Designing a minibinder for a MarR family regulator

The target, a MarR family transcriptional regulator from Actinomycetes: MSEQTPREQLIAAVMAEVAAFQDGTDEVDEAAAARLGLNRTDLRCLSILSRTGPLTAGQLATAAGLTAGAITTVVDRLARAGYVQRVRDEQDRRRVTVEVTEEAAARFDEIWGPVGQASYQKLSRRSDAELRAIREFLQEGRKLQMEHAAQIRDDATAATSTRRGADS

The starting binder, 78 residues long: DDDDDDEARIETFKALLERGDEQAIYNFLARLNFARRFGGPPSVVREIVRRAEEYLPRFRSRRLRRRVIAVLERLRRR

Folding the sequences together gives this model.
């Protein structure tokens, strides 16, 4: 009675491949950070800016889940490495944004470009029905992951607040 | 349906050009270049690049124009 049905075996195999894919993504990010001379937090902030466009330090801190002190240190490191620059807003000179440099954009293209082209080639061999199913699965999975990450952070905040209140 | 998604992207970019929102135009192109490193349909990229190049003389910000020129160079190299 420990045998699974063929359908249950297929579902389990898909779940195992999701986990293996996530491990592979982590390996790529670790290698990319090392090649860029960055830690993982720096790479994450750089990736956020690449995706969103310019942000103030406060907006970047919020997006990255960092304190004001931590984001200042990250931005300083990224600027020294030549990957970001601070730009004063033309309309409001008191507003300063952080944006990626052309060097950072070029380095991202070098690192991720080849895998993107290889992935496109592999996907091009799939039927439209297969592509739609893959897209739907990934869309739902992303939503689930984002909701779960938010819940994990909220639970950690609640636990910290409870402990602090008990000590006072 | 893929054609609808491609048309939606082109229509979105056309609306940015009509508004003349120079920061949004640059941000769109930068995100397109970011996404392109993972593949994508070349014809949509070519159409967006063509429209951006036609718009370039109308840029008021020298900094943003320079940034757009640089990202267009990267998009063309693919």
């Amino acid at each position: 009675m420990s045998e699974q049905t063929p359908r249950e075996q297929l579902i389990a195999a898909v779940m195992a491949e999701v986990a293996a894919f996530q491990d592979g993504t982590d390996e790529v990010d670790e290698a990319a950070a090392a090649r860029l001379g960055l830690n993982r937090t720096d790479l994450r902030c750089l990736s956020i800016l690449s995706r969103t466009g310019p942000l103030t330090a406060g907006q970047l801190a919020t997006a990255a889940g960092l304190t004001a002190g931590a984001i200042t240190t990250v931005v300083d490191r990224l600027a020294r490495a030549g990957y970001v620059q601070r730009v004063r807003d033309e309309q409001d000179r008191r507003r300063v944004t952080v944006e990626v440099t052309e060097e950072a954009a070029a380095r991202f293209d070098e690192i991720w470009g080849p895998v993107g082209q290889a992935s496109y080639q592999k996907l091009s061999r799939r039927s439209d029905a297969e592509l739609r199913a893959i897209r739907e699965f990934l869309q739902e999975g992303r939503k689930l992951q984002m909701e779960h990450a938010a819940q994990i952070r909220d639970d950690a905040t609640a636990a910290t607040s409870t402990r602090r209140g008990a000590d006072s | 349906d893929d054609d609808d998604d491609d048309e939606a992207r082109i229509e979105t970019f056309k609306a940015l050009l009509e508004r003349g929102d120079e920061q949004a135009i640059y941000n769109f192109l930068a995100r397109l270049n970011f996404a392109r490193r993972f593949g994508g349909p070349p014809s949509v990229v070519r159409e967006i690049v063509r429209r951006a190049e036609e718009y370039l003389p109308r840029f008021r910000s020298r900094r943003l124009r320079r940034r757009v020129i640089a990202v267009l160079e990267r998009l063309r190299r693919r």

The target site combines a helix and loop running from Ser47 to Pro54, strands bearing Gln85, Val87 and Glu99, and a helix bearing Glu102, Phe108, Asp109 and Trp112. The binder approaches with its second helix (Asn27, Arg31, Phe34, Arg37, Phe38) and its fourth (Arg63, Arg67, Ala70, Arg74). All structures and binding outcomes here come from computer prediction, not experiment.

Each design mutates the parent, meaning the best binder so far, and is compared with it. The starting binder is the first parent.

Problem: How does Phe34→Val/Arg63→Leu/Arg67→Met fare?

Solution: It underperforms in silico, with no reliable bound arrangement. In the parent, Phe34 rests on target Ser50 and Phe108, and both arginines form salt bridges to target Glu99. Valine has less reach than the ring, and leucine and methionine lack charge, so either kind of loss could matter.

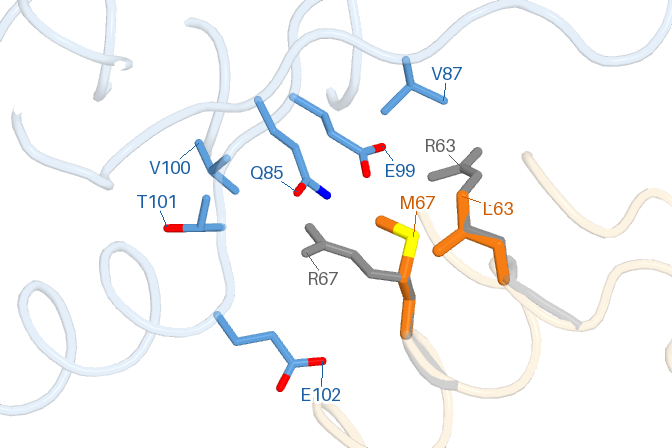
Arg63→Leu/Arg67→Met overlaid on the parent's pose near target Val87, Glu99 and Val100, with old side chains gray, new ones orange and target residues blue. Only one of the repeated predictions is pictured each time, with dashes for its possible hydrogen bonds; a bond that most other predictions lack is treated as absent in the text.

Problem: What does Asn27→Glu/Phe38→Leu/Arg67→Leu do?

Solution: It is predicted to diminish binding, and its placement is uncertain. The parent's Asn27 touches target Pro54, and its Phe38 covers target Gly116. Adding an acid while removing Arg67, the partner of target Glu99, may suit this acidic surface poorly.

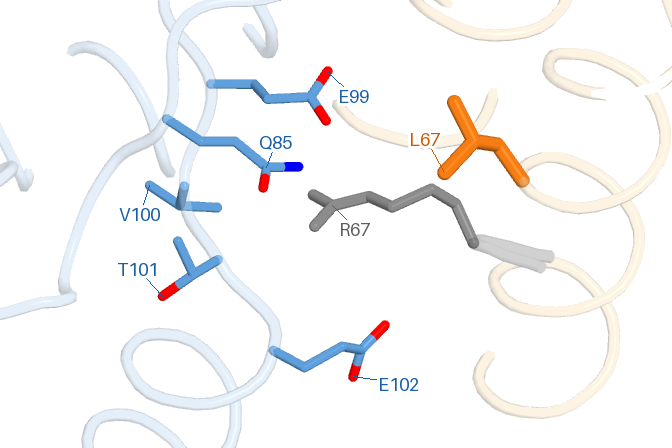
Arg67→Leu near target Glu99, Val100 and Glu102.

Problem: What follows from Asn33→Gln/Arg37→His/Phe38→Leu?

Solution: The calculation disfavors it and finds no dependable pose. Asn33 only grazes target Asp109 in the parent, whereas Arg37 pairs with that acid and lies against target Phe108. A shorter, mostly neutral histidine may not replace those contacts, and the Phe38 ring is gone too.

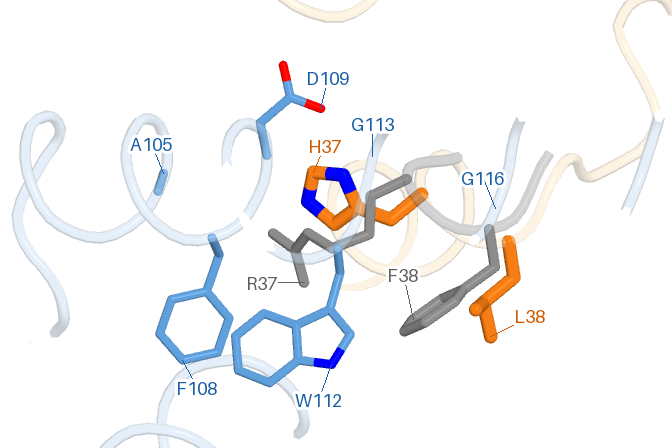
Arg37→His/Phe38→Leu near target Phe108, Asp109, Trp112 and Gly116.

Problem: How does Tyr26→Lys/Phe34→Tyr/Arg37→Asn compare?

Solution: It outperforms in silico and becomes the parent. Tyr26 had no stable partner, but Lys26 forms a salt bridge to target Glu99. Tyr34 keeps the aromatic packing on target Ser50 and Phe108 and adds Arg51. Asn37 trades arginine's salt bridge for a hydrogen bond to the same Asp109, and touches target Trp112.

The gain plausibly reflects a new charge pair and a broader aromatic contact, though no mutation is tested alone. It comes despite binder Phe38, Ser61 and Arg63 losing their contacts with target Gly116, Glu90 and Val87, respectively.

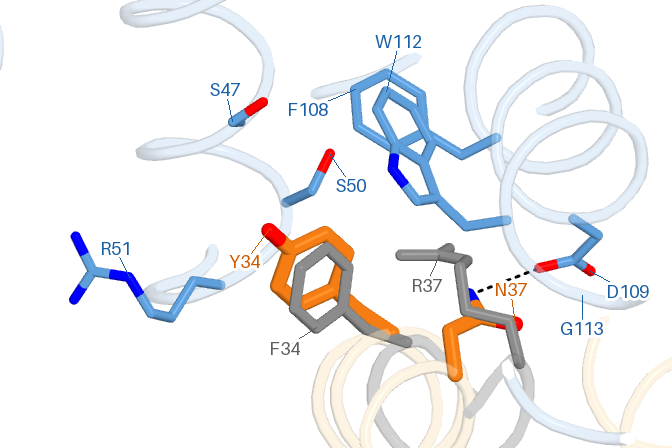
Arg37→Asn/Phe34→Tyr near target Ser50, Arg51, Phe108, Asp109 and Trp112.

Problem: What is the effect of Gln23→Arg/Asn33→Met/Val68→Thr?

Solution: It is far inferior by the score, with no trustworthy pose. In the parent, Gln23 brushes target Glu99, Asn33 hydrogen-bonds to target Asp109, and Val68 has no lasting partner. Methionine gives up that hydrogen bond and threonine is a poor helix former, but the contacts do not identify the cause.

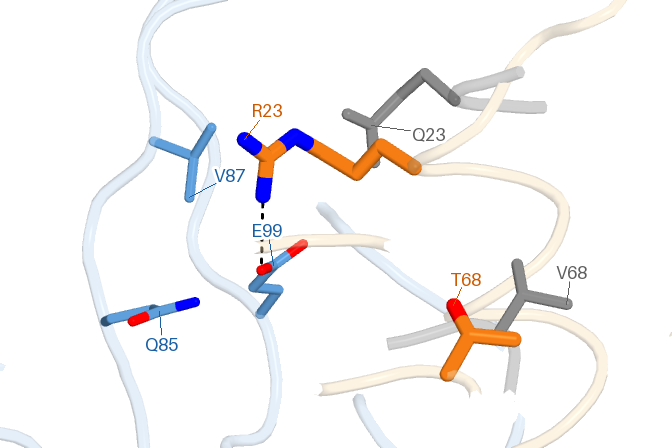
Gln23→Arg/Val68→Thr, with target Gln85, Val87 and Glu99.

Problem: How does the binder respond to Arg67→Lys/Arg74→Ser/Arg78→Val?

Solution: Predicted binding drops sharply, and no pose is convincing. The parent's Arg67 bridges target Glu99 and Glu102, its Arg74 bridges Glu102 and Asp109, and its Arg78 rests on Gly113. Lysine keeps the charge without arginine's broad hydrogen-bonding head, while serine and valine lose charge and reach. The pairing with the target's acids probably suffers.

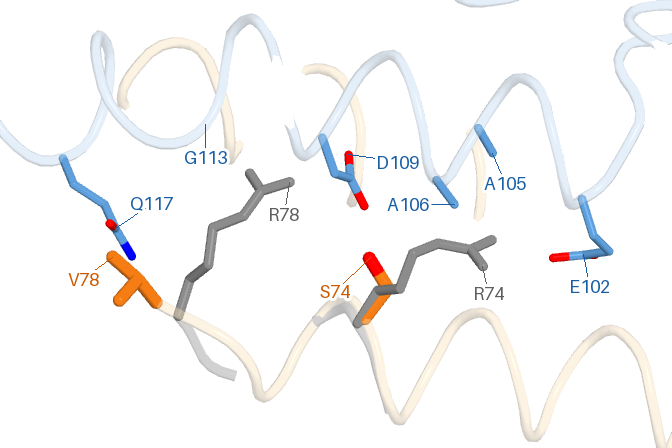
Arg74→Ser/Arg78→Val overlaid on the parent's pose near target Glu102, Asp109 and Gly113.

Problem: What happens with Val71→Leu/Arg74→Glu/Arg78→Phe?

Solution: The calculation strongly disfavors it and cannot place it reliably. Val71 only skims target Glu102 in the parent. Glu74 would put a negative charge where arginine paired with target Glu102 and Asp109, making repulsion a likely contributor. Phe78 removes another positive charge.

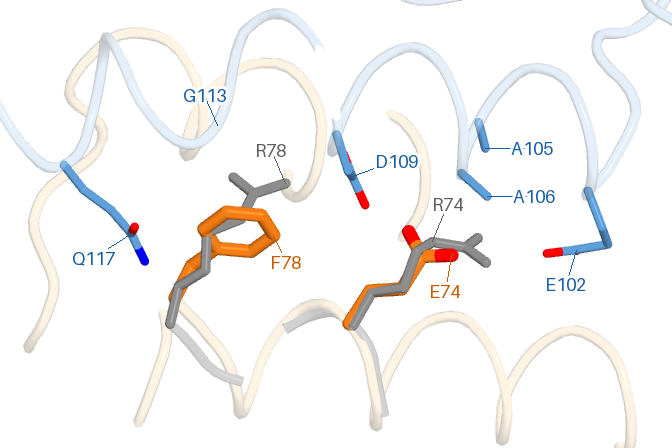
Arg78→Phe/Arg74→Glu overlaid on the parent's pose near target Glu102, Asp109 and Gly113.

Problem: Where does Asp2→Asn/Tyr34→Leu/Arg78→Tyr stand?

Solution: It underperforms badly in silico, and its position is unresolved. Leucine may be unable to span target Ser50, Arg51 and Phe108 as the flat Tyr34 ring does. The design also gives up Asp2's salt bridge to target Arg135 and replaces Arg78, so the blame may be shared.

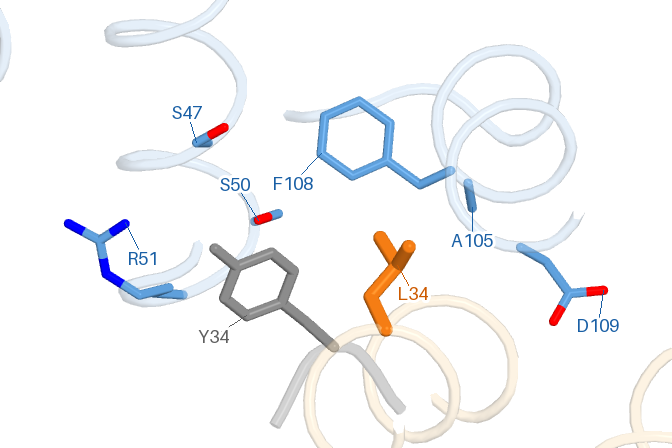
Tyr34→Leu near target Ser50, Arg51 and Phe108.

Problem: What does Gln23→Arg/Ala30→Leu/Ile69→Ala do?

Solution: It is predicted to boost binding and becomes the parent. Where Gln23 hardly reached target Glu99, Arg23 forms a salt bridge and also lies against target Val87. Ala30 grazed target Ser50, while the longer Leu30 packs against Glu102. Position 69 stays out of contact.

Binder Asn27 gains a hydrogen bond to target Glu99 as Arg67 lets go of it, and Arg74 loses its bridge to target Glu102. Greater reach from the second helix may explain the gain. Gln23→Arg also appeared in a much poorer design, so its companions matter.

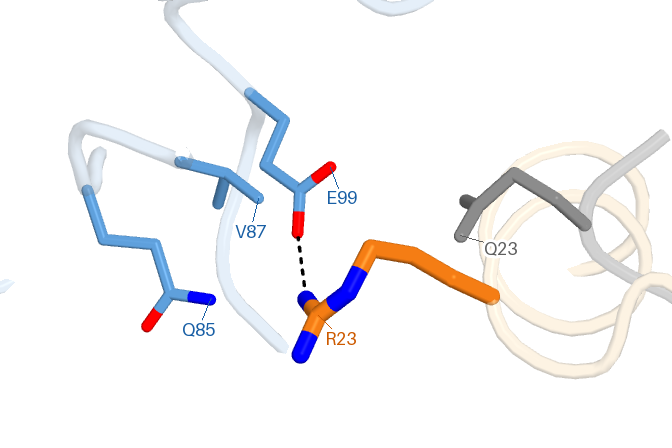
Gln23→Arg near target Gln85, Val87 and Glu99.

Problem: How does Phe38→Ile/Val71→Tyr/Arg74→Met compare?

Solution: It is much inferior by the score. Ile38 loses the ring's contact with target Trp112. Met74 still lies against target Ala106 and Asp109 but cannot form a salt bridge, and binder Asn33 loses its hydrogen bond to Asp109. Tyr71 gains packing on target Ala105, apparently too little to compensate.

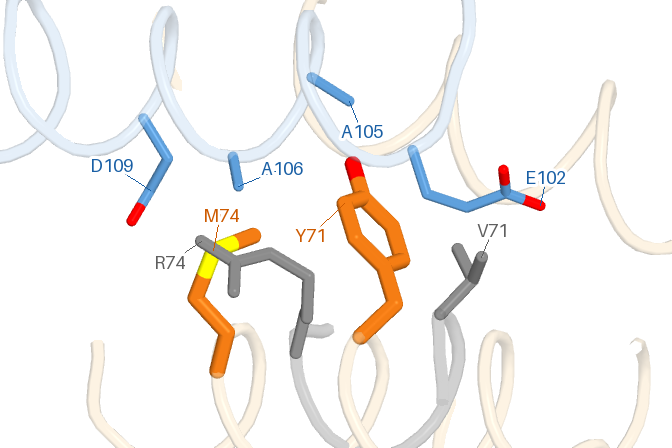
Arg74→Met/Val71→Tyr near target Glu102, Ala105, Ala106 and Asp109.

Problem: What follows from Asp4→Glu/Phe13→Leu/Arg63→Asp?

Solution: The calculation favors it, and it becomes the parent. None of these positions holds a steady target contact before or after, including Arg63, which has already left the interface. An effect on the binder's own fold is possible, but the contacts offer no explanation.

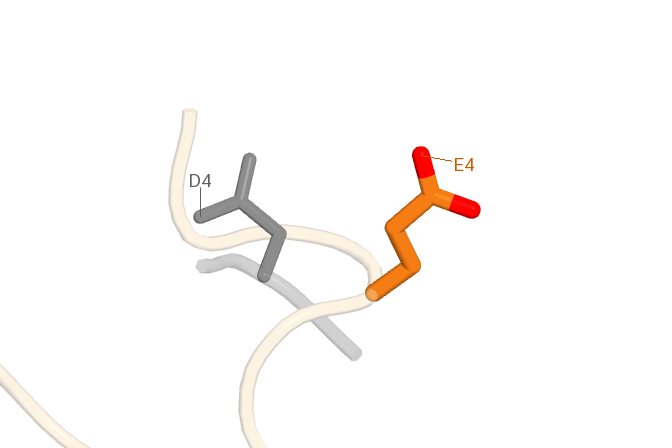
Asp4→Glu, with the old binder overlaid on the new pose and no target residue close enough to draw.

Problem: How does Asp2→Ser/Asp3→Ala/Phe38→His fare?

Solution: It underperforms in silico. Positions 2 and 3 have no stable partner in either form, and His38 touches target Trp112 as Phe38 did. The smaller, more polar ring may pack less effectively, although the contacts leave the cause open.

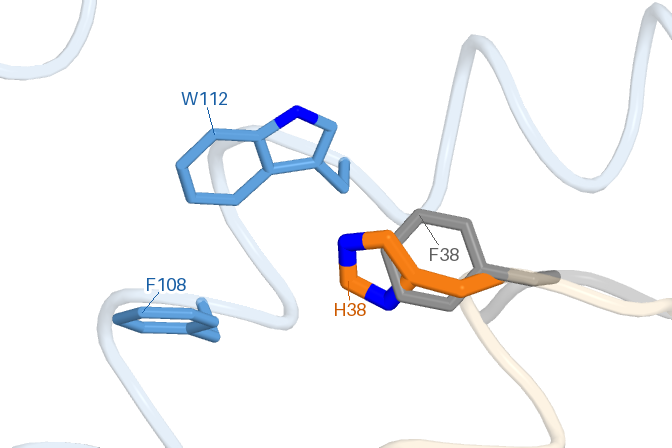
Phe38→His near target Phe108 and Trp112.

Problem: What is the effect of Leu30→Gln/Asn37→Leu/Arg78→Asp?

Solution: It is predicted to diminish binding greatly. Gln30 only skims target Glu102, where leucine packed. Leu37 touches target Phe108 and Asp109 but loses the hydrogen bond, and binder Arg74 stops packing against Asp109. Asp78 loses a faint contact with target Gly113. Putting a hydrocarbon beside a carboxylate, in place of a donor, is one likely cost.

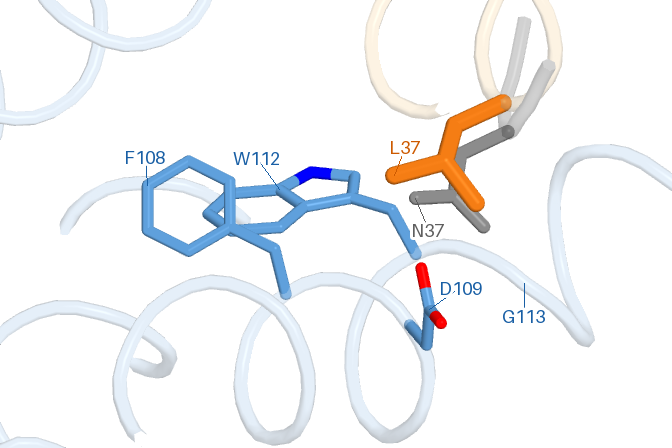
Asn37→Leu near target Phe108, Asp109 and Trp112.

Problem: What happens with Thr12→Glu/Leu17→Arg/Asn33→Met?

Solution: The calculation rates it about level with the parent, which is retained. Positions 12 and 17 remain out of contact. Met33 exchanges a hydrogen bond to target Asp109 for packing on Ala105 and Asp109, and binder Arg23 takes over from Arg67 in bonding to target Gln85. Asn33's hydrogen bond thus seems replaceable, and Asn33→Met alone is unlikely to explain the earlier large drop.

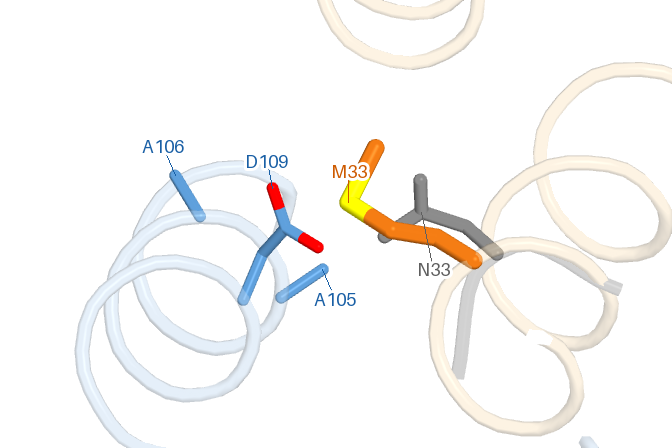
Asn33→Met near target Ala105, Ala106 and Asp109.

Problem: Where does Lys26→Ile/Arg31→Met/Arg67→Ala stand?

Solution: It falls far behind in silico, with no credible pose. The parent's Lys26 pairs with target Glu99, Arg31 lies along target Arg51, Thr52 and Gly53, and Arg67 engages target Gln85 and Glu102. Removing all three positive charges probably weakens the attraction to this acidic site.

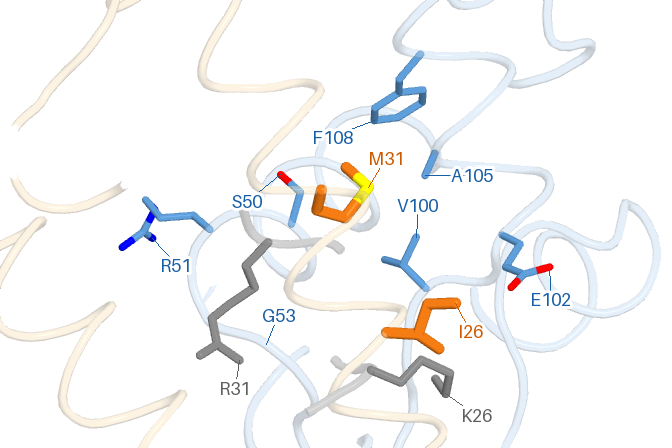
Arg31→Met/Lys26→Ile near target Arg51, Gly53, Val100 and Glu102.

Problem: What does Lys26→Ser/Asn37→Ile/Phe38→Tyr do?

Solution: It is heavily disfavored by the calculation. Ser26 loses the bridge to target Glu99, Ile37 swaps the Asp109 hydrogen bond for packing on target Phe108 and Trp112, and Tyr38 only brushes Trp112. Binder Leu30 and Arg67 also leave target Glu102. New salt bridges, from binder Asp2 to target Arg135 and binder Arg74 to target Glu102, seem unable to offset these losses.

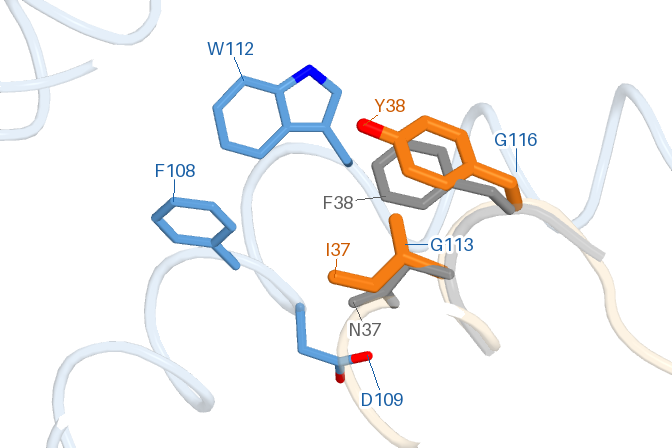
Asn37→Ile/Phe38→Tyr near target Phe108, Asp109 and Trp112.

Problem: How does the binder respond to Asn27→Glu/Asn37→Gln/Arg74→Ser?

Solution: Predicted binding falls steeply, and the pose is uncertain. Glu27 would confront target Glu99 with a like charge where asparagine offered a hydrogen bond. Gln37 keeps the amide but may be too long for the same bond to target Asp109, and Ser74 removes a salt bridge to that acid.

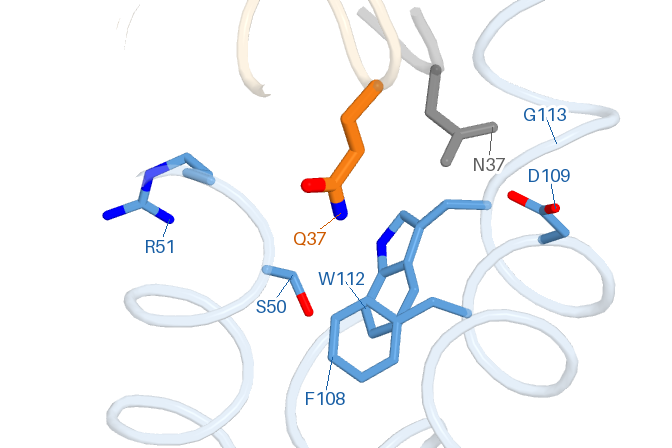
Asn37→Gln near target Phe108, Asp109 and Trp112.

Problem: How does Asn27→His/Tyr34→Pro/Arg36→Ala fare?

Solution: It is far inferior by the score, and the binder shifts on the target. His27 keeps the contacts with target Pro54 and Glu99. Pro34 leaves tyrosine's site for target Asp109, Trp112 and Gly113, while position 36, previously free, meets target Arg51. Binder Asn33 and Asn37 both lose their hydrogen bonds to Asp109. Proline removes the ring and tends to distort a helix, which could explain the shift.

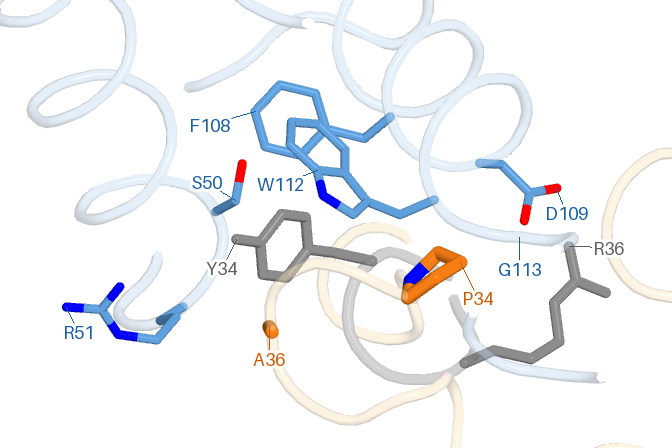
Tyr34→Pro/Arg36→Ala near target Arg51, Asp109, Trp112 and Gly113, with the old binder overlaid on the new pose.

The best design overall combines Tyr26→Lys/Phe34→Tyr/Arg37→Asn, Gln23→Arg/Ala30→Leu/Ile69→Ala and Asp4→Glu/Phe13→Leu/Arg63→Asp. It far outperforms the starting binder in silico, and its interface is predicted with confidence.

Its sequence: DDDEDDEARIETLKALLERGDERAIKNFLLRLNYARNFGGPPSVVREIVRRAEEYLPRFRSRDLRRRVAAVLERLRRR

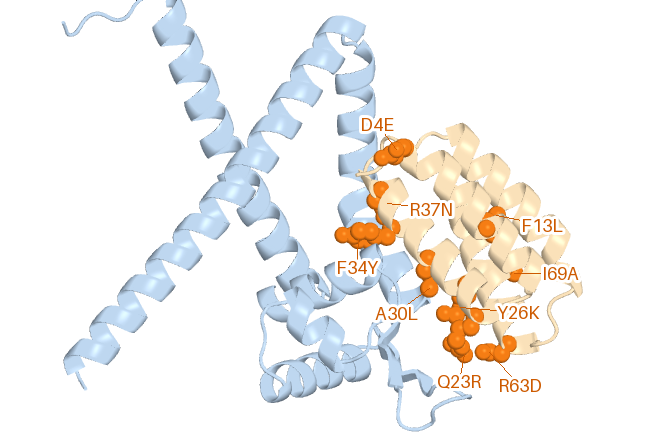
The final complex, with the target pale blue, the binder pale orange and side chains that differ from the start as orange spheres.

Because mutations came in groups, what this target wants is inferred from patterns. The predictions favor positive charges and hydrogen-bond donors facing its acids. Binder Arg23, Lys26 and Asn27 surround target Glu99, Arg67 meets target Gln85 and Glu102, and Arg74 and the short amide of Asn37 meet target Asp109. Position 33 appears to accept asparagine or methionine.

They also favor close packing along the binder's second helix: Tyr34 against target Ser50, Arg51 and Phe108, Phe38 against Trp112, Leu30 against Glu102, and Arg31 along the stretch from Arg51 to Gly53.

The predictions argue against designs that put acids at binder positions 27 or 74, remove the charge at 26, replace Arg67, Arg74 or Phe38, put leucine or isoleucine at 37, or substitute an aliphatic residue or proline for the ring at 34. Added hydrophobic contact does not appear to make up for leaving several of the target's acids without their partners.